The target is a bacterial protein containing a DUF1415 domain.

Target sequence: MVAQNQTIIDSCRQWVEKVIVGLNFCPFAKPVVESGKVSYSVVNERLLEHCLQALSDELKRLNDDVRVETSLLIYPVGFEAFDDYLELAGIADELLIEEGFEGVFQLATFHPDYCFEGQVYDDAANYTNRSPYPILHILREASVEKALESVANPDKIPNRNIEFARTKGLDEMKALLADCKRT

The site spans helices where acidic residues surround exposed leucines and isoleucines, and continues over neighbouring strands and loops. Our 72-residue minibinder covers it with helices and a long loop.

Starting binder: SPISPFLRRLLPRVREALRRWDAGEDDLATVKRKVWSGGSRVKELFSIFDASRPVTILRRQAPVLERYFAEN

The two are predicted to dock like this:
Amino acid sequence: MVAQNQTIIDSCRQWVEKVIVGLNFCPFAKPVVESGKVSYSVVNERLLEHCLQALSDELKRLNDDVRVETSLLIYPVGFEAFDDYLELAGIADELLIEEGFEGVFQLATFHPDYCFEGQVYDDAANYTNRSPYPILHILREASVEKALESVANPDKIPNRNIEFARTKGLDEMKALLADCKRT
Amino acid sequence: SPISPFLRRLLPRVREALRRWDAGEDDLATVKRKVWSGGSRVKELFSIFDASRPVTILRRQAPVLERYFAEN
């Protein structure tokens, strides 16, 4: 169990470093990753209530501990189907609001079979959000807002990411992700 | 646990949102707000909850919640 968890965490850490930071898909990520303030936690639960309890506990932990800038909750079991993951993510967002964290935290979503609405599955642009395992990423809204102050045209980030991933191409994006899974 | 009462309150909200959408009472902007009530600029820039997905999410949430209560 613990050894498997570390293999999962190492895979996701490599993905963050080599794809998210390395290809600049989230320009706010590099300083946080370099300062060592990213938390990675494996949630070995498949029951909805237990998965949501893990999220609730992590939100409370981050609220009480500013030394952890951001957290990735990794859900390696029960959410292999993207649609099952989306069901969790939607309910998770409602839970975050119910617990009074609207405006404080937000969730970013990542999944191995992530597919943006209106895009075909084999669109290379989907790889901005294709992670080695299903992830709920907890972001601090204040930190993101501060980071956006230094970005000249933040509205162009999604289109830049789409164009970059498509230019790099499906085969290269697949290979980058596959390399993260080999750790 | 506080999760079960939350889920119990959530199910009727999801059902009503779907009823209003199916009846043509809400537009996509309203459904998006009901499904995704966080509103930061970054969330909108990177969101998986774009306008064409909110109804799909609601339709999948209702059976998940119904199954949860059938089992618990």

Everything we say about structures and binding comes from a predictive model, with nothing measured at the bench. Each step is compared with the reference, the best design so far. Changes are always in the binder, and the partners a binder residue touches are always on the target.

## Step 1: Y68->K

We begin in helix 3, where Y68 lies against target E49 and hydrogen-bonds to it. Lysine is predicted to weaken binding. The variant cannot be placed reliably, so we can only suspect that a flexible positive charge poorly replaces the ring.

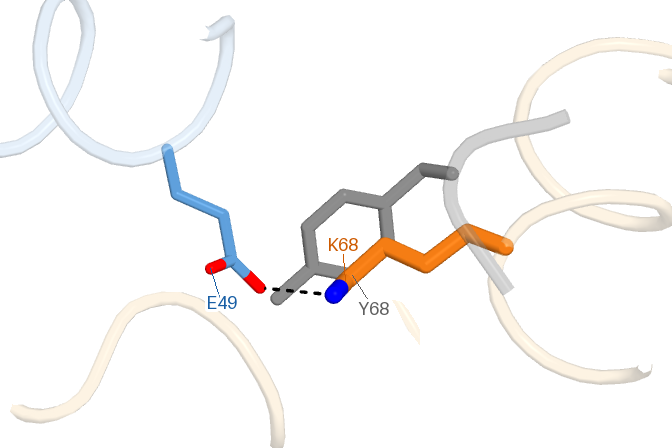
Y68->K beside target E49, with the old side chain gray, the new one orange and target residues blue. The close-ups each come from a single predicted structure, whose polar contacts are dashed; only those that persist from model to model count as bonds in the text.

## Step 2: S37->F + D50->L

In the loop, S37 touches target I97 and D50 touches E117. The score is essentially level, and we keep the reference. Neither new side chain finds a lasting partner, though contacts elsewhere, including binder W36 with G90, may compensate.

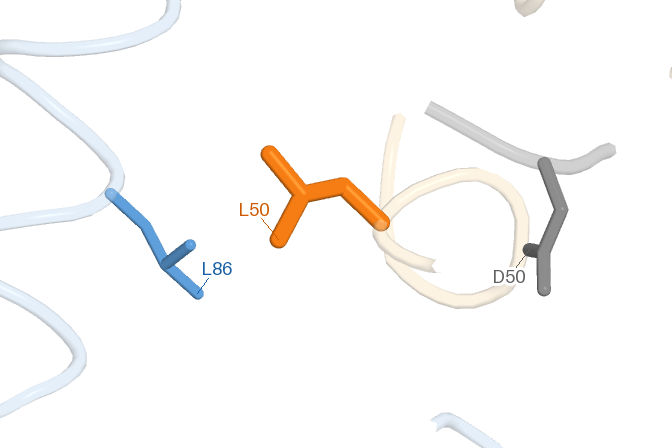
D50->L near target L86, with the old binder overlaid on the new pose.

## Step 3: V35->M + Q61->I

V35 in helix 2 grazes target E94, while Q61 in helix 3 rests on I91. This pair is predicted to strengthen binding greatly and becomes the reference. I61 covers both G90 and I91, whereas M35 only brushes the surface. A nonpolar side chain plausibly suits that patch better than glutamine, but we cannot credit either change alone.

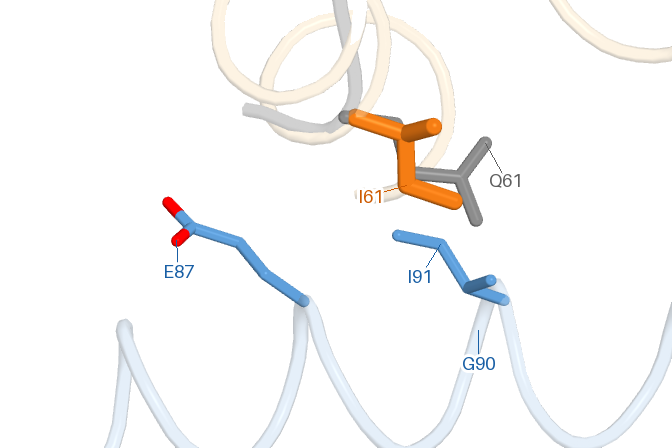
Q61->I with target E87, G90 and I91.

## Step 4: W36->R + R41->F

W36 in helix 2 covers target G90 and D93, and loop residue R41 forms a salt bridge with D155. The variant is far inferior by the score. R36 hardly reaches D93 and E94, while F41 meets L148 and P154. Losing the broad ring, the bridge or both could be responsible.

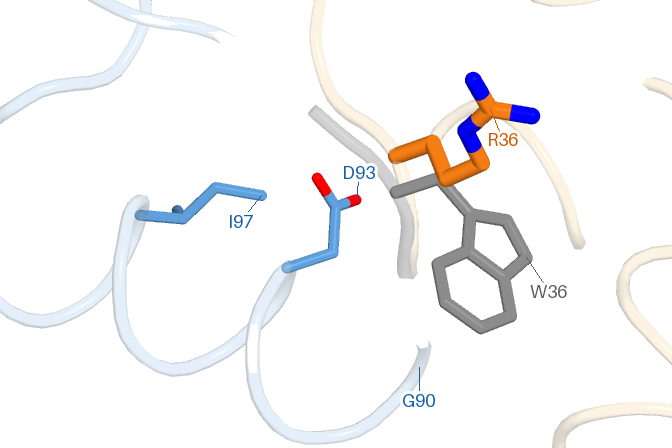
W36->R with target G90, D93 and I97.

## Step 5: R53->Y + I61->E

Loop residue R53 touches target L86, hydrogen-bonds to the C115 backbone and pairs with E117; I61 sits on G90 and I91. Predicted binding weakens sharply, and no dependable pose emerges. One suspect is the glutamate, which would put negative charge on a nonpolar patch surrounded by acids.

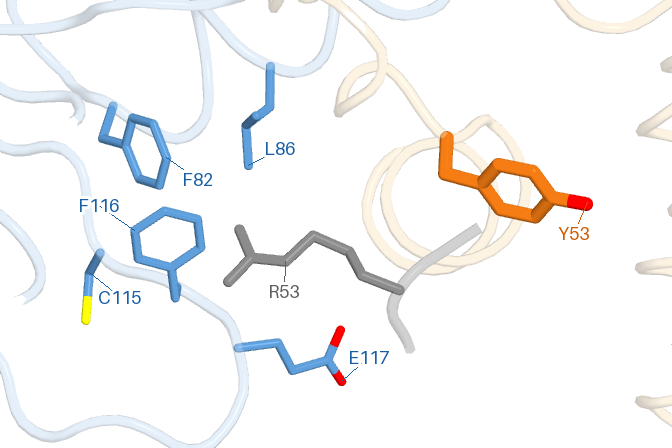
R53->Y overlaid on the earlier pose, near target L86, C115 and E117.

## Step 6: S37->H

In the current reference, S37 hydrogen-bonds to target D93 and touches I97. Histidine is inferior by the score. It keeps I97 and exchanges the D93 bonds for one to E102, a trade that does not clearly explain the decline.

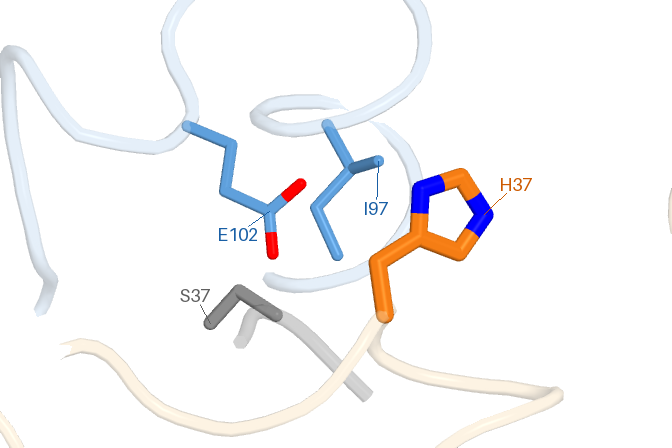
S37->H near target I97 and E102, with the old binder overlaid on the new pose.

## Step 7: F46->Y + R60->Y

Loop residue F46 nestles against target F28 and V144. R60 in helix 3 touches E87 and forms a salt bridge with D83. The two tyrosines are predicted to weaken binding greatly. Y46 merely skims F25 and C26, and Y60 replaces the bridge with a hydrogen bond. Poorer nonpolar packing and lost charge pairing may both contribute.

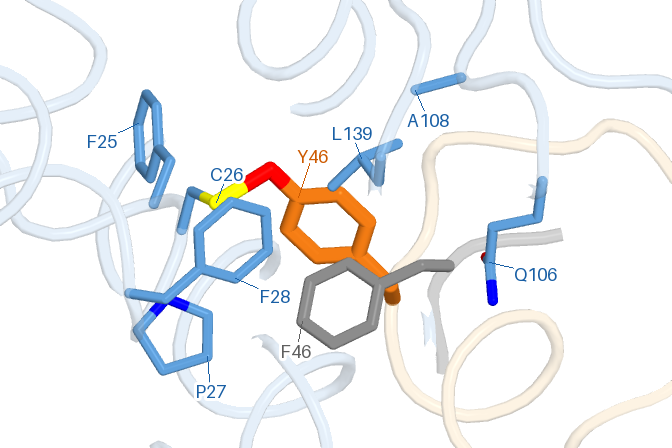
F46->Y with target F25, C26 and F28.

## Step 8: S37->G

Now we remove the serine side chain beside target D93 and I97. Predicted binding is about unchanged, so the reference stays. Glycine only grazes I97 and E102, suggesting that the D93 hydrogen bonds are dispensable.

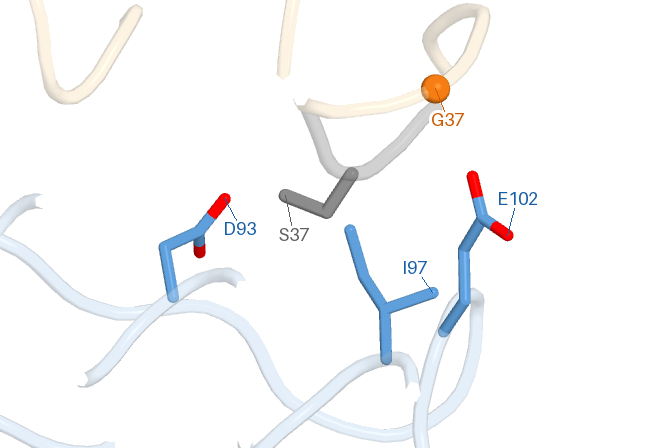
S37->G with target D93, I97 and E102.

## Step 9: G38->Y + F46->M

In the loop, the G38 backbone hydrogen-bonds to target E102, and F46 contacts F28 and V144. By the score, this pair is inferior. Neither replacement holds a stable contact, and binder I48 loses L107 and T109, so the loop probably sits less snugly.

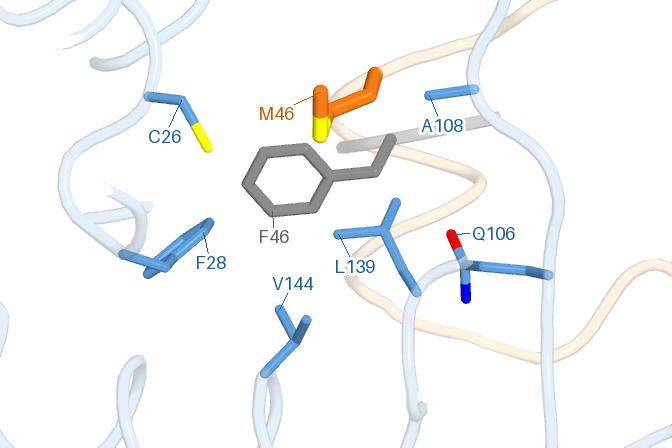
F46->M with target F28, L139 and V144.

## Step 10: R13->A + F49->M

R13 in helix 1 forms a salt bridge with target E94; loop residue F49 covers A89, G90 and D93. The score hardly moves, and neither change is kept. The bridge disappears and M49 meets F116 instead. Either the old contacts matter little or the new one offsets them.

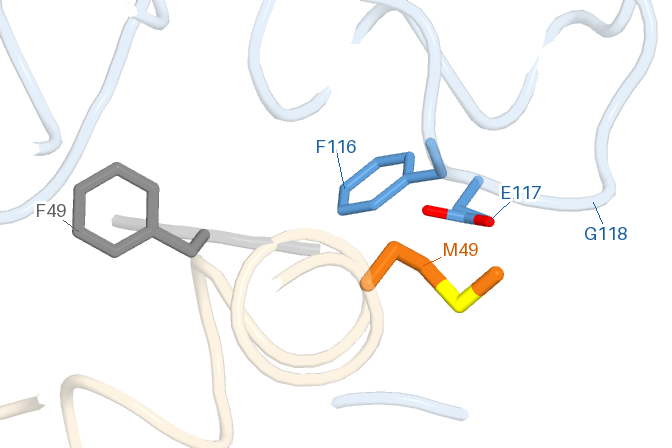
F49->M near target F116 and E117, with the old binder overlaid on the new pose.

## Step 11: Y68->R

We return to the tyrosine that hydrogen-bonds to target E49. Arginine is predicted to weaken binding. It does form a salt bridge with E49, but binder L7 and I48 lose contacts elsewhere. As with lysine, opposite charge seems an inadequate substitute for tyrosine.

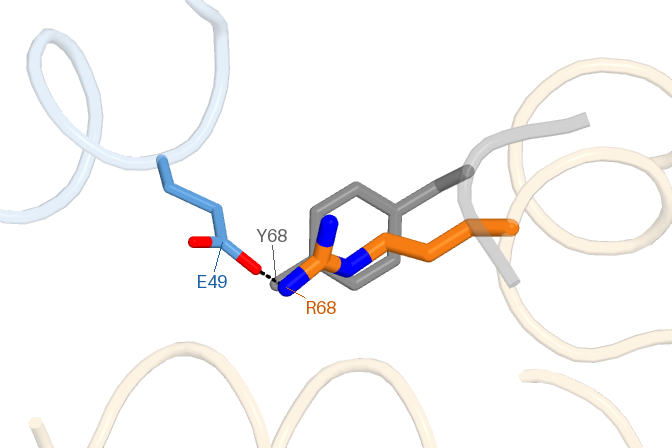
Y68->R beside target E49.

## Step 12: I3->Y

I3 in helix 1 fits among target E49, L52, Q53 and L95. Tyrosine comes out inferior by the score. It retains those partners and adds a hydrogen bond to Q53, so local contacts do not explain the result. Its bulk might shift the binder, whose loop loses contacts.

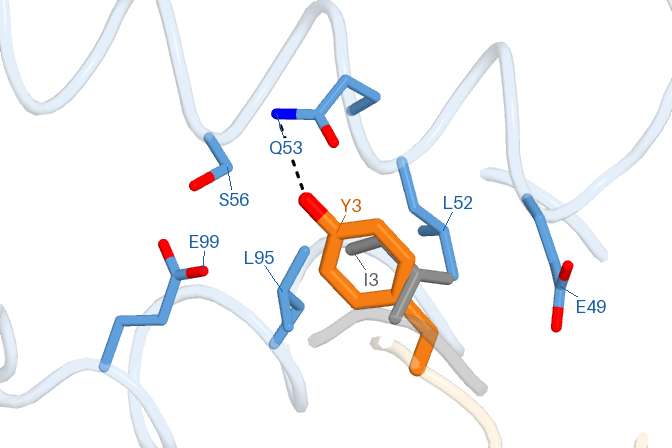
I3->Y among target E49, L52, Q53 and L95.

## Step 13: L7->I + L65->G

L7 in helix 1 leans on target L48 and L52, while L65 in helix 3 brushes I91. Binding is predicted to weaken severely, and the pose is uncertain. Glycine may destabilize the helix, or isoleucine's branching may fit poorly.

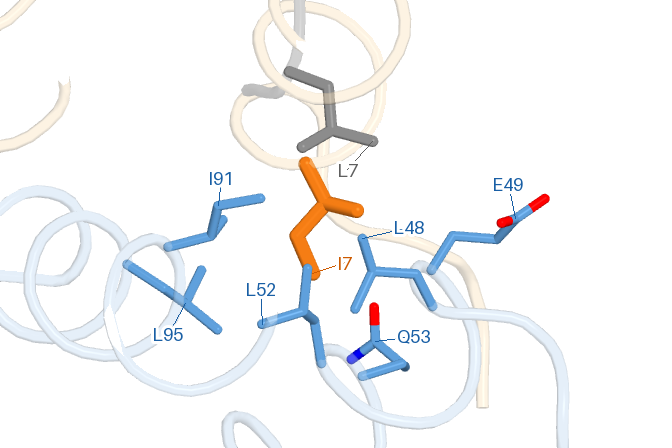
L7->I with target L48, L52 and I91.

## Step 14: F46->W + S47->R

F46 contacts target F28 and V144, and its loop neighbour S47 lightly meets Q106 and L107. This variant is inferior by the score. W46 settles against C26 instead, and R47 has no consistent partner. The larger ring may not fit where phenylalanine does, though arginine could share the blame.

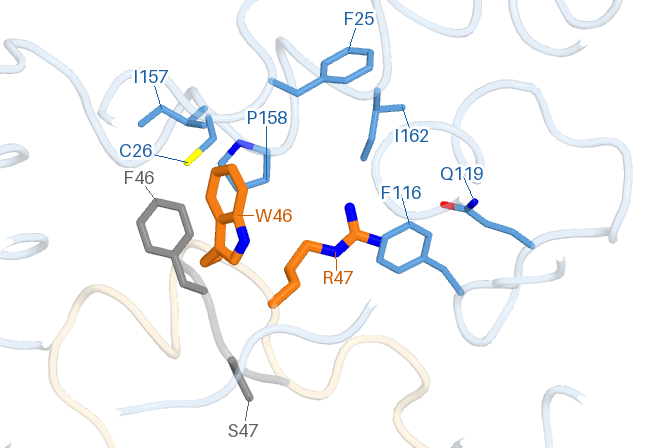
F46->W + S47->R near target F25, C26 and F116.

## Step 15: S37->W + V64->N

S37 bonds to target D93, and V64 in helix 3 touches E87. Together, the changes are predicted to weaken binding. W37 scarcely reaches E102, while N64 adds a hydrogen bond to E87. The cost may lie with binder I48, which again loses L107 and T109.

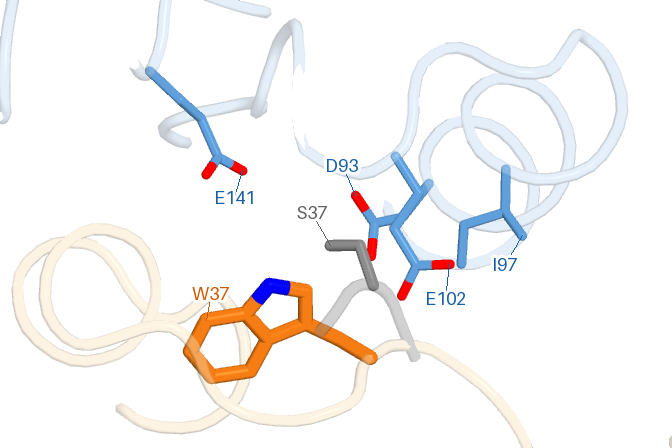
S37->W with target D93, I97 and E102.

## Step 16: L7->P + R41->K

L7 rests against target L48 and L52, and R41 pairs with D155. By the score, the result is far inferior. There is no trustworthy pose to inspect, but proline inside helix 1 is the likelier cause, since it disrupts backbone hydrogen bonding while lysine preserves the charge.

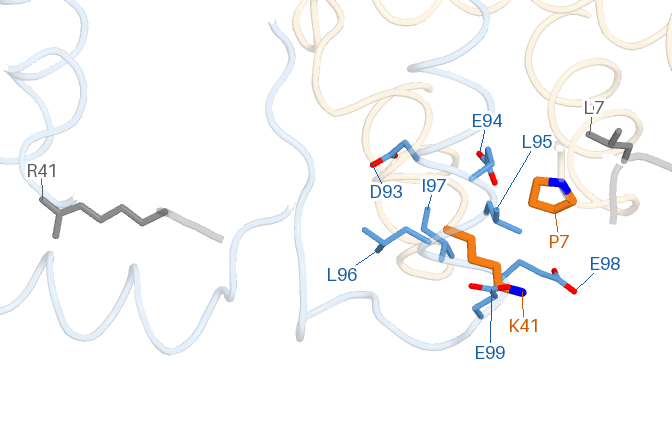
L7->P + R41->K overlaid on the earlier pose, with target D93 through E99.

## Step 17: R53->S

R53 reaches from the loop to target L86, C115 and its salt-bridge partner E117. Serine is superior by the score and enters the reference. Only the backbone hydrogen bond to E117 remains here, but binder K43 regains a backbone bond to Q106 and V42 meets E141. A smaller residue perhaps lets the loop settle better.

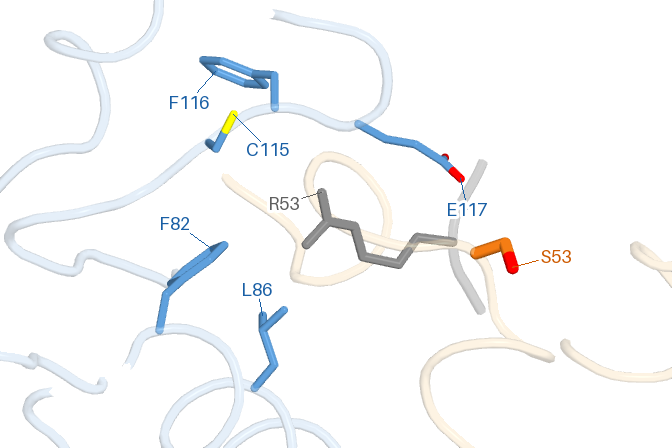
R53->S with target L86, C115 and E117.

## Step 18: S52->I

Next door, S52 just brushes target L86 and E117. Isoleucine leaves predicted binding about the same and is not kept. It lies against F82, L86 and E117, but binder D50 loses F116 and its backbone bond to E117, possibly cancelling the gain.

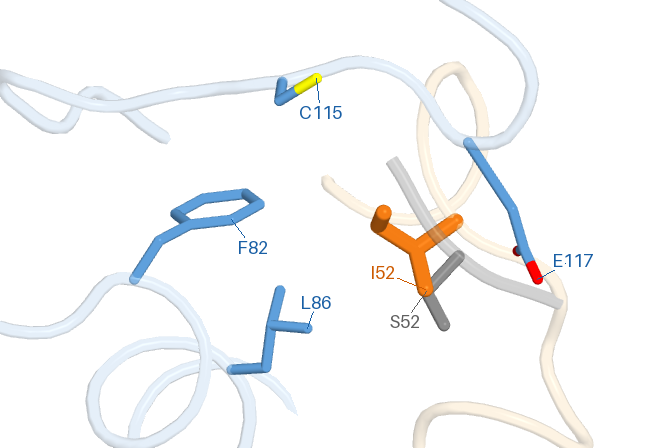
S52->I with target F82, L86 and E117.

## What this target wants

Our best design carries V35->M + Q61->I + R53->S and is far superior to the start by the score, with a confidently modelled interface.

Final binder: SPISPFLRRLLPRVREALRRWDAGEDDLATVKRKMWSGGSRVKELFSIFDASSPVTILRRIAPVLERYFAEN

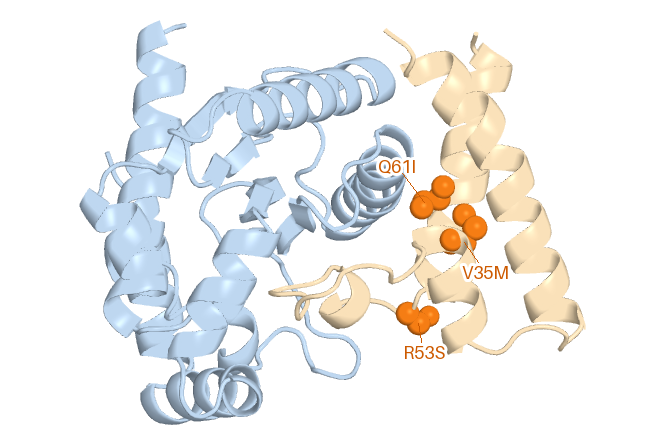
The final complex, with the target pale blue, the binder pale orange and side chains that differ from the start as orange spheres.

The predictions favor nonpolar side chains against the target's helices: binder I3, F6, L7 and L10 over L48, L52, I91 and L95, and probably I61 over G90 and I91. Around them, they favor keeping binder W36 near D93, Y68 at E49 and R60 at D83, although W36 and R60 are only tested in paired changes.

In the binder's loop, they favor a small serine at 53 and appear to prefer phenylalanine at 46, which finally sits against target C26, A108 and F110 with backbone bonds to T109. Position 37 tolerates glycine, while added bulk there brings no gain.

The predictions argue against positive charge at binder position 68 and tyrosine at 3. Less directly, they discourage an acid at 61 and proline or glycine within the helices. An extra hydrogen bond or salt bridge does not by itself mean stronger predicted binding, so always check what the rest of the interface gives up.